# Designing an antibody against a Vagococcus fluvialis SDR family oxidoreductase

Target sequence: MNVLIIGSTGFIGKEVVKQLADKDINLPLLVRNKEKAKHLQKFNKSKIQLITGDLTLPNLGLSFKDKEIALSCNSIIHCGGPMDITLTKEDAKTAFLNGAKHVADLAKVIHKKME

Starting antibody Fv, numbered sequentially along each chain: VH: QVQLPESGPRLVKPSETLSLTCSVSGESINSIIFSWTWIRQHPGKGLEWIGNILYSGTTYYSPSLKTRLTISIDTSKNQFYLRLNSATAADTAVYYCARLGVRGGFQILIIGIKDVWGQGTTVTVSS VL: DIVMTQSPLSLPVTPGEPASISCRSSQSVAKIALLSLLDWYLQKPGQSPQLLIYLASLRASGVPDRFSGSGSGTYFTLKISRVEAEDVGVYYCMQSSGGLYTFGQGTKVEIK

In silico complex, binder last:
Amino acid sequence: MNVLIIGSTGFIGKEVVKQLADKDINLPLLVRNKEKAKHLQKFNKSKIQLITGDLTLPNLGLSFKDKEIALSCNSIIHCGGPMDITLTKEDAKTAFLNGAKHVADLAKVIHKKME
Amino acid sequence: QVQLPESGPRLVKPSETLSLTCSVSGESINSIIFSWTWIRQHPGKGLEWIGNILYSGTTYYSPSLKTRLTISIDTSKNQFYLRLNSATAADTAVYYCARLGVRGGFQILIIGIKDVWGQGTTVTVSS
Amino acid sequence: DIVMTQSPLSLPVTPGEPASISCRSSQSVAKIALLSLLDWYLQKPGQSPQLLIYLASLRASGVPDRFSGSGSGTYFTLKISRVEAEDVGVYYCMQSSGGLYTFGQGTKVEIK
């Protein structure tokens, strides 16, 4: 069972990763920066895989290799929300709305592929 | 395989407390991504949501039942419970427990997670 | 409380024909990540309810592609492109805005 986690460095996302890490589940984590997210692998280094992406981009900005990993997932958990201080409320809202669309687009591709 | 059998007395007298147990097998009840739910169905009628409990003990109750309703969780026994005080004949129903993906929670979107329902248990409230 | 109103309440169908069920809410159904917190369930005779569609438009695992959901705000639709005999039962919409759940009253689908 492969579960894609988005927003894993946020408050809720860290708890989700922690709780799922002791299950028999592969956990690809979508992160902006692998180095800043390395600490999450301590919960289960053999099951947690970091893939680099950007929630604000189409296809989540994934490389061809990382997109293959994401498309192999059976489930997506998006723990979205503002975790950092943004310059404006309007910019933070736009980024969240665009990210939600890109996650939904990926979910539709995964859902169609599982049929 | 995850299973959620319901158990408890099938006959309850009016004014007494309706008490049910949901026993979770095949996985831990201690999960941030699920809500543990009670739903009932009156004879020949539709589904009615009773309430949810999260692994943390946080509860959400149907407004129509809230004043009589207690839902609790025991993670060490892998069980969650329904107590409905001051039972009346209107509480006669089939009672289901269910594991649902978290709904309406803080910015969590869950895709591809299956809901699991118990088989249901009939509770009759009568003299 | 959000009230969910289904239409029709009874839907006699002929196998092979399309079917459509609507669900209206008294208030806008909340969204998470632009997906409405609106699910569709089927309760087949003598069985527990089963999830068909979640987040308004996503099919649950194992649900045939003849089932589809759409809608947002206060109006939602479940469609069956070609009804089969095994699709009989009672269909429910359910909203979960704010952690408070409400079912519609149900639509009984039966072979005419």

All structures and outcomes here are computed, not measured in experiments.

## Heavy Gly112 to Tyr

The starting design, our working design, has no reliable pose and thus no assignable contacts. What does replacing CDR-H3 Gly112 with Tyr do?

Prediction: Binding becomes less likely, by the model. No dependable pose emerges to explain why.

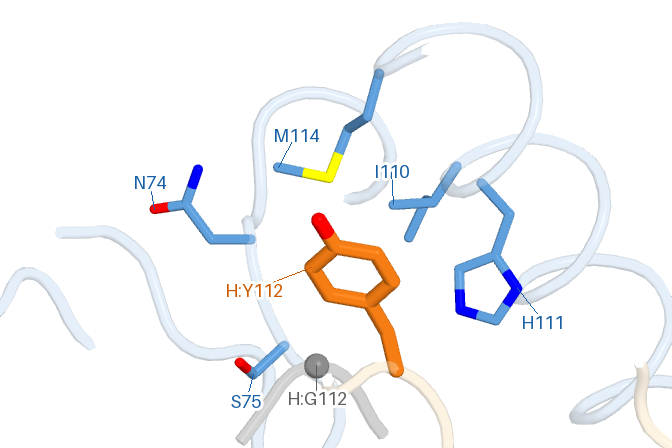
Heavy Gly112 to Tyr near target Asn74, Ser75 and His111, with the old side chain gray, the new orange and target residues blue. The close-ups each come from a single predicted structure, whose polar contacts are dashed; the discussion ignores those that don't recur across predictions.

## Heavy Asn30 to Thr, heavy Ile110 to Met, light Leu58 to Ile

These CDR-H1, CDR-H3 and CDR-L2 residues have no established partners. How does replacing them together fare?

Prediction: The model finds this mutant less likely to bind. Its placement remains uncertain, and no single replacement can be blamed.

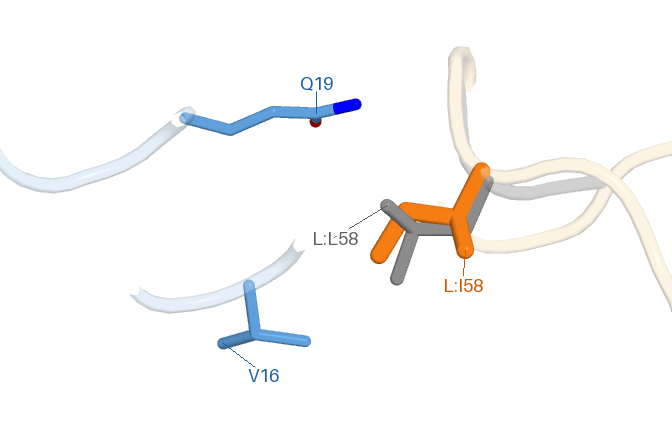
Light Leu58 to Ile near target Val16 and Gln19, with the old binder overlaid on the new pose.

## Heavy Phe106 to Trp

What follows from enlarging this CDR-H3 aromatic, whose contacts are unknown?

Prediction: The modelled chance of binding is about the same. The pose stays unresolved, and the replacement is not kept.

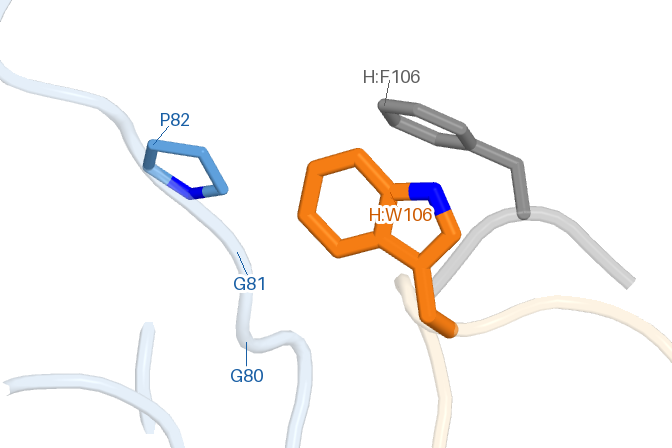
Heavy Phe106 to Trp, overlaid near target Gly80, Gly81 and Pro82.

## Heavy Ile33 to Tyr

CDR-H1 Ile33 has no defined contacts yet. What does a hydroxyl-bearing ring do here?

Prediction: By the model, binding is about as likely as before, so Ile stays. Tyr33 hydrogen-bonds to target His78 and lies against His78, Phe96 and Ala100, but these contacts bring no clear advantage.

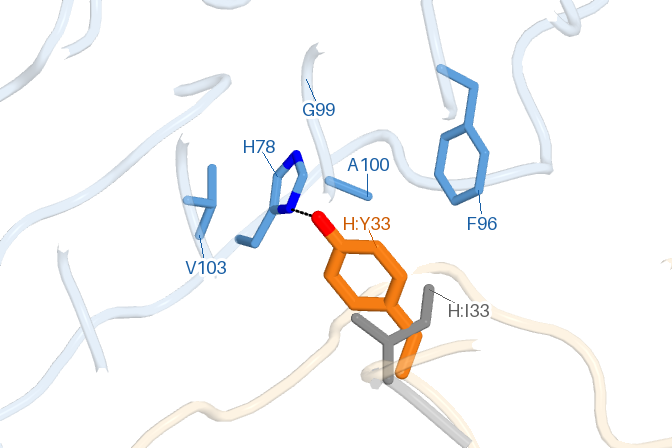
Heavy Ile33 to Tyr, overlaid near target His78, Phe96 and Ala100.

## Heavy Tyr55 to Arg

What if CDR-H2 Tyr55, also without known partners, gives way to a positive charge?

Prediction: This mutant is less likely to bind, by the model. There is no trustworthy pose from which to infer a cause.

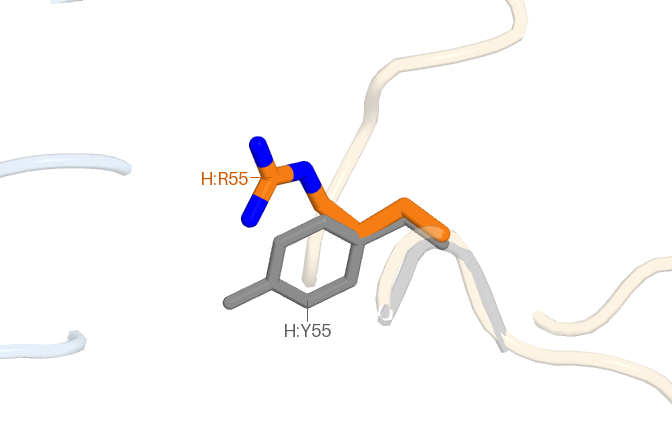
Heavy Tyr55 to Arg, overlaid, with no target residue close enough to draw.

## Heavy Ile33 to Phe, heavy Leu109 to Asp, light Leu58 to Lys

None of these hydrophobic residues has established contacts. How do a ring and two charges fare in their places?

Prediction: The computed likelihood of binding falls. The pose is still uncertain, though charges may suit these positions poorly.

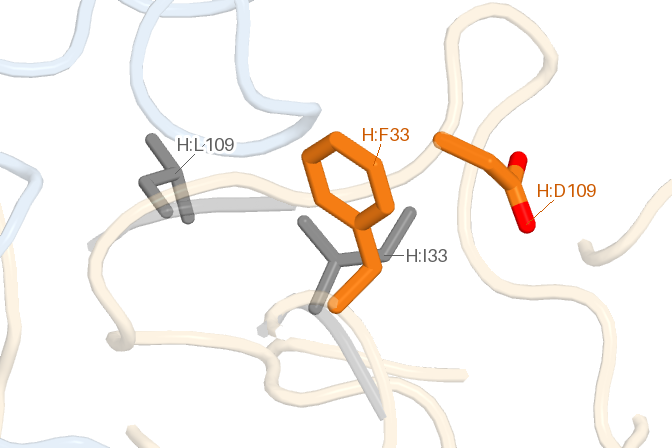
Heavy Ile33 to Phe and Leu109 to Asp, overlaid, with no target residue within drawing range.

## Heavy Ile111 to Trp, light Ala33 to Tyr, light Arg59 to Ala

With partners still undefined, what comes of adding bulk to CDR-H3 and CDR-L1 while removing a CDR-L2 charge?

Prediction: Binding is less likely in the model, and no credible pose shows why. The starting sequence remains the working design.

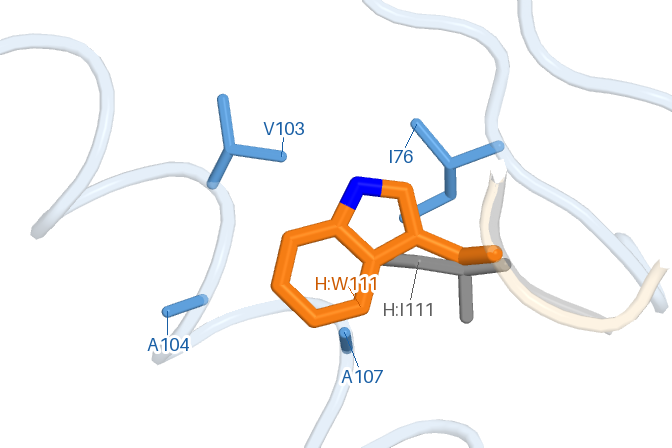
Heavy Ile111 to Trp near target Ile76, Val103, Ala104 and Ala107.

## Heavy Ser31 to Met

CDR-H1 Ser31 is small and polar, with no assigned contacts. What does a longer, hydrophobic side chain do?

Prediction: The mutant is more likely to bind, by the model, and becomes the working design. A pose emerges in which Met31 grazes target Gln19, Leu20 and Lys23. Its flexible chain plausibly reaches nonpolar surface at this helix end that Ser cannot.

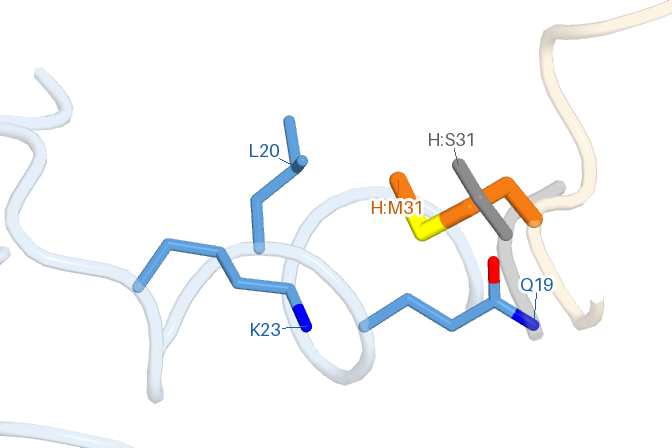
Heavy Ser31 to Met near target Gln19, Leu20 and Lys23.

## Heavy Phe106 to Trp, heavy Gln107 to Gly, light Leu58 to Phe

Heavy Phe106 has no persistent partner, while Gln107 brushes target His78, Cys79 and Gly80. Light Leu58 skims target Lys108 and His111. How does this combination fare?

Prediction: The model makes binding more likely, and all three replacements carry forward. Heavy Trp106 meets target Ile12, and heavy Gly107 forms a main-chain hydrogen bond with target Gly81. Light Phe58 rests against target Ala107, Lys108 and His111, where a flat ring may cover the helix better. Credit cannot be divided, although Trp106 alone was neutral in the starting design.

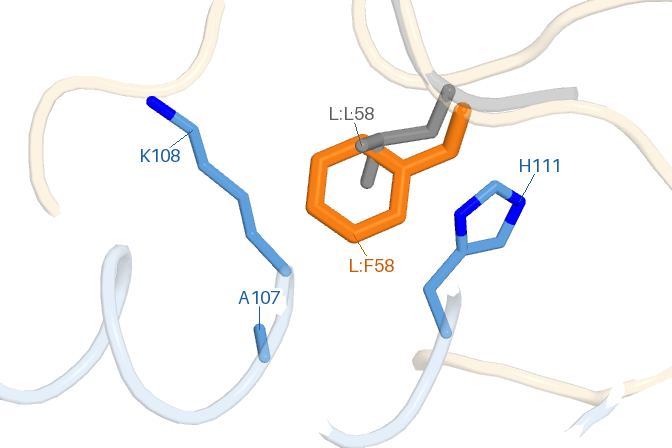
Light Leu58 to Phe near target Ala107, Lys108 and His111.

## Heavy Asn30 to Ser, Gly107 to Gln and Ile108 to Phe

Asn30 lightly touches target Gln19, Gly107 bonds to the backbone of target Gly81, and Ile108 contacts target Ile12. What happens when all three change?

Prediction: Modelled binding becomes more likely again, making this the working design. Phe108 nestles among target Ile12, Val16, Ile77 and Cys79, probably filling a hydrophobic hollow between helix and strand. The Ser30 backbone bonds to target Gln19, and the restored Gln107 pairs backbones with target Gly80.

Heavy Trp106 moves from target Ile12 to Gly80, Gly81 and Lys93, while heavy Ile32 loses its packing against target Gln19. Any of the replacements could contribute to the gain.

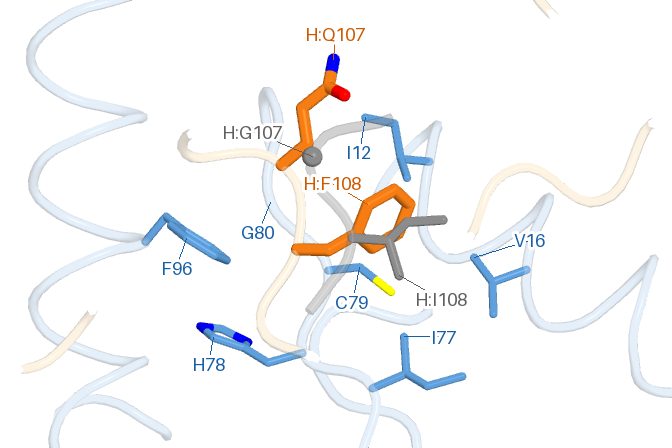
Heavy Ile108 to Phe and Gly107 to Gln near target Ile12, Val16, Ile77, Cys79 and Gly80.

## Heavy Phe108 to Leu, Leu109 to Trp and Ile111 to Leu

Phe108 occupies that hollow. Leu109 contacts target His78, Ala100 and Val103, and Ile111 contacts target Ile76 and Ala107. Their backbones pair with His78 and Ile76, respectively. What does reshaping these side chains do?

Prediction: The mutant is far less likely to bind, by the model. Leu111 preserves its contacts, but Leu108 only grazes target Ile77 and His78, and Trp109 loses the backbone bond, merely brushing target Ile76 and Ile77. Heavy Gly112 loses its bond to target Ser75, and heavy Trp106 leaves target Gly80 and Lys93.

An underfilled hollow and an oversized neighbour may disturb the strand pairing, outweighing new contacts from heavy Ile32 and light Leu34.

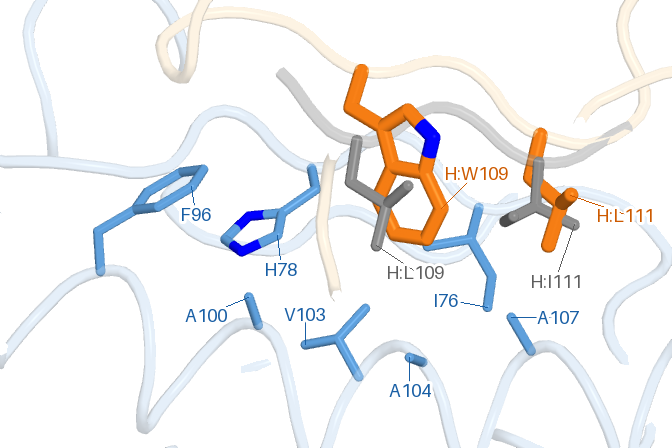
Heavy Ile111 to Leu and Leu109 to Trp near target Ile76, His78, Val103 and Ala107.

## Heavy Ile33 to Val and Ile111 to Val

Ile33 sits against target Val16 and Ile77, and Ile111 against target Ile76 and Ala107. What does trimming a carbon from each do?

Prediction: The computed chance of binding drops sharply. Val33 keeps its partners, whereas Val111 retains only its backbone bond, and heavy Trp106 slips off target Gly80. Val may be too short at 111, though that replacement is not tested alone.

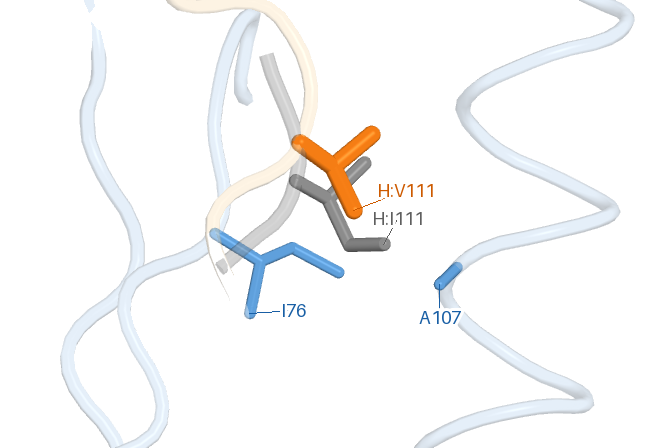
Heavy Ile111 to Val near target Ile76 and Ala107.

## Heavy Met31 to Ala, heavy Phe108 to Ser, light Leu35 to Phe

Heavy Met31 now leans on target Gln19 and Leu20, heavy Phe108 fills the hollow, and CDR-L1 Leu35 covers target Ala104. What if the first two shrink and the third grows?

Prediction: Binding becomes much less likely in the model, and the reliable pose disappears. Losing two hydrophobic anchors is a plausible cause, though light Phe35 may contribute.

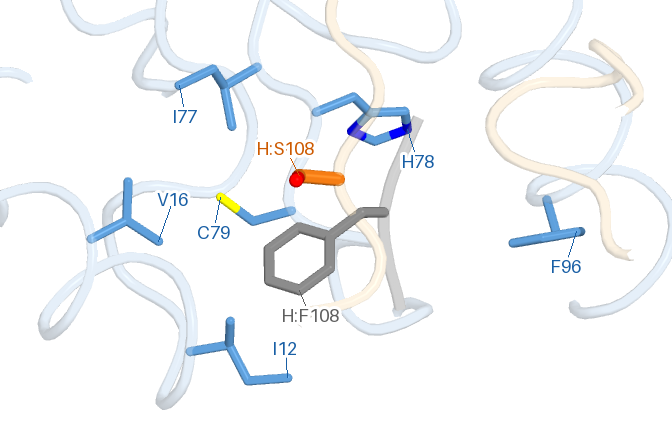
Heavy Phe108 to Ser near target Ile12, Val16, Ile77 and Cys79.

## Heavy Ile33 to Phe

Ile33 still contacts target Val16 and Ile77. How does a ring fare as the only replacement?

Prediction: The model rates this mutant far less likely to bind. Phe33 keeps both partners and adds target Leu20, while heavy Trp106 loses target Gly80. The contacts hardly explain so large a drop. Bulk may strain this particular arrangement, since the earlier, neutral Tyr33 faced a different patch.

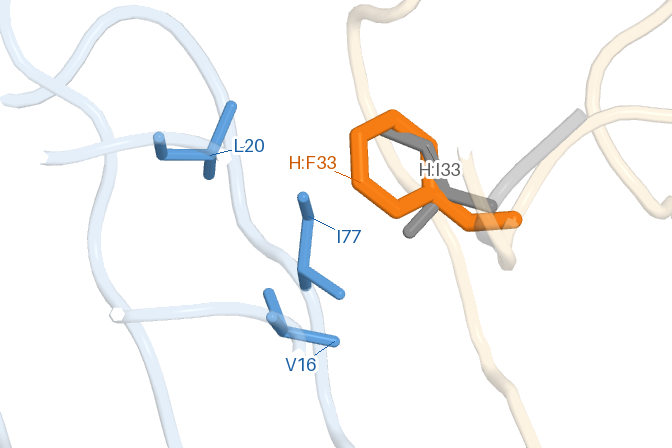
Heavy Ile33 to Phe near target Val16, Leu20 and Ile77.

## Heavy Tyr60 to Asn and Gly101 to Asn

Neither CDR-H2 Tyr60 nor CDR-H3 Gly101 touches the target consistently. What does Asn do at both positions?

Prediction: This mutant is more likely to bind, by the model, and both replacements are kept. Neither Asn makes lasting target contact, but heavy Ile113 now meets target Ile77. The effect may be indirect, through loop shape.

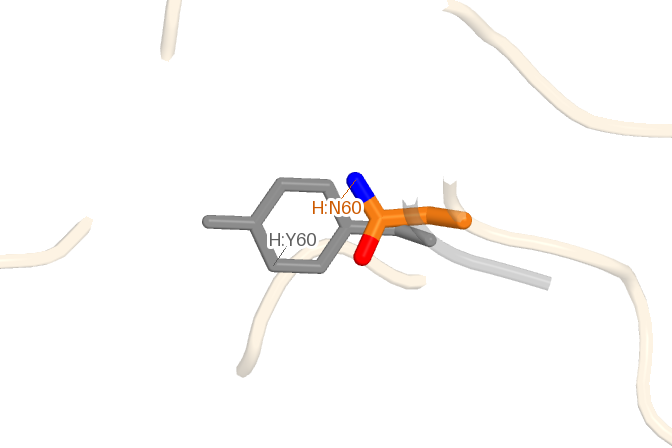
Heavy Tyr60 to Asn, with no target residue close enough to draw.

## The resulting design

That last mutant is the best overall, with a confidently predicted interface and a far higher modelled likelihood of binding than the start. It carries heavy Ser30, Met31, Asn60, Asn101, Trp106 and Phe108, plus light Phe58.

Its sequence: VH: QVQLPESGPRLVKPSETLSLTCSVSGESISMIIFSWTWIRQHPGKGLEWIGNILYSGTTNYSPSLKTRLTISIDTSKNQFYLRLNSATAADTAVYYCARLNVRGGWQFLIIGIKDVWGQGTTVTVSS VL: DIVMTQSPLSLPVTPGEPASISCRSSQSVAKIALLSLLDWYLQKPGQSPQLLIYLASFRASGVPDRFSGSGSGTYFTLKISRVEAEDVGVYYCMQSSGGLYTFGQGTKVEIK

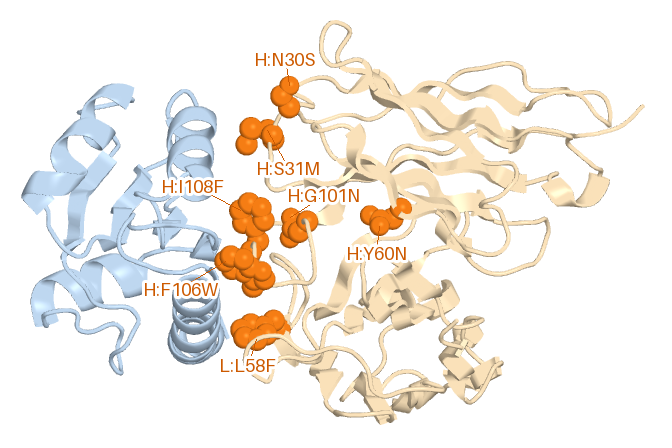
The whole complex, with the target pale blue, the binder pale orange and side chains that differ from the start as orange spheres.

## What this target wants

The predictions favor a CDR-H3 running along the target's strand, with the backbones of heavy Gln107, Leu109, Ile111 and Gly112 bonding to target Gly80, His78, Ile76 and Ser75. Hydrophobic side chains flank this pairing: aromatic Phe108 in the hollow, medium-sized aliphatics at 109, 111 and 113, and Trp106 against target Gly80, Gly81, Ala92, Lys93 and Phe96.

On the target helix spanning Ile12 to Leu20, they favor heavy Met31, Ile32 and Ile33, with backbone bonds from Ser30 and Ile32 to target Gln19. Light Ile32, Ala33, Leu35 and Phe58 supply nonpolar cover for the helix spanning target Phe96 to His111, and the light Arg59 backbone bonds to that histidine.

They disfavor Phe at heavy 33 and, on evidence from combined replacements, smaller residues at heavy 31 and 108, Val or Trp at 111, and Trp or Asp at 109.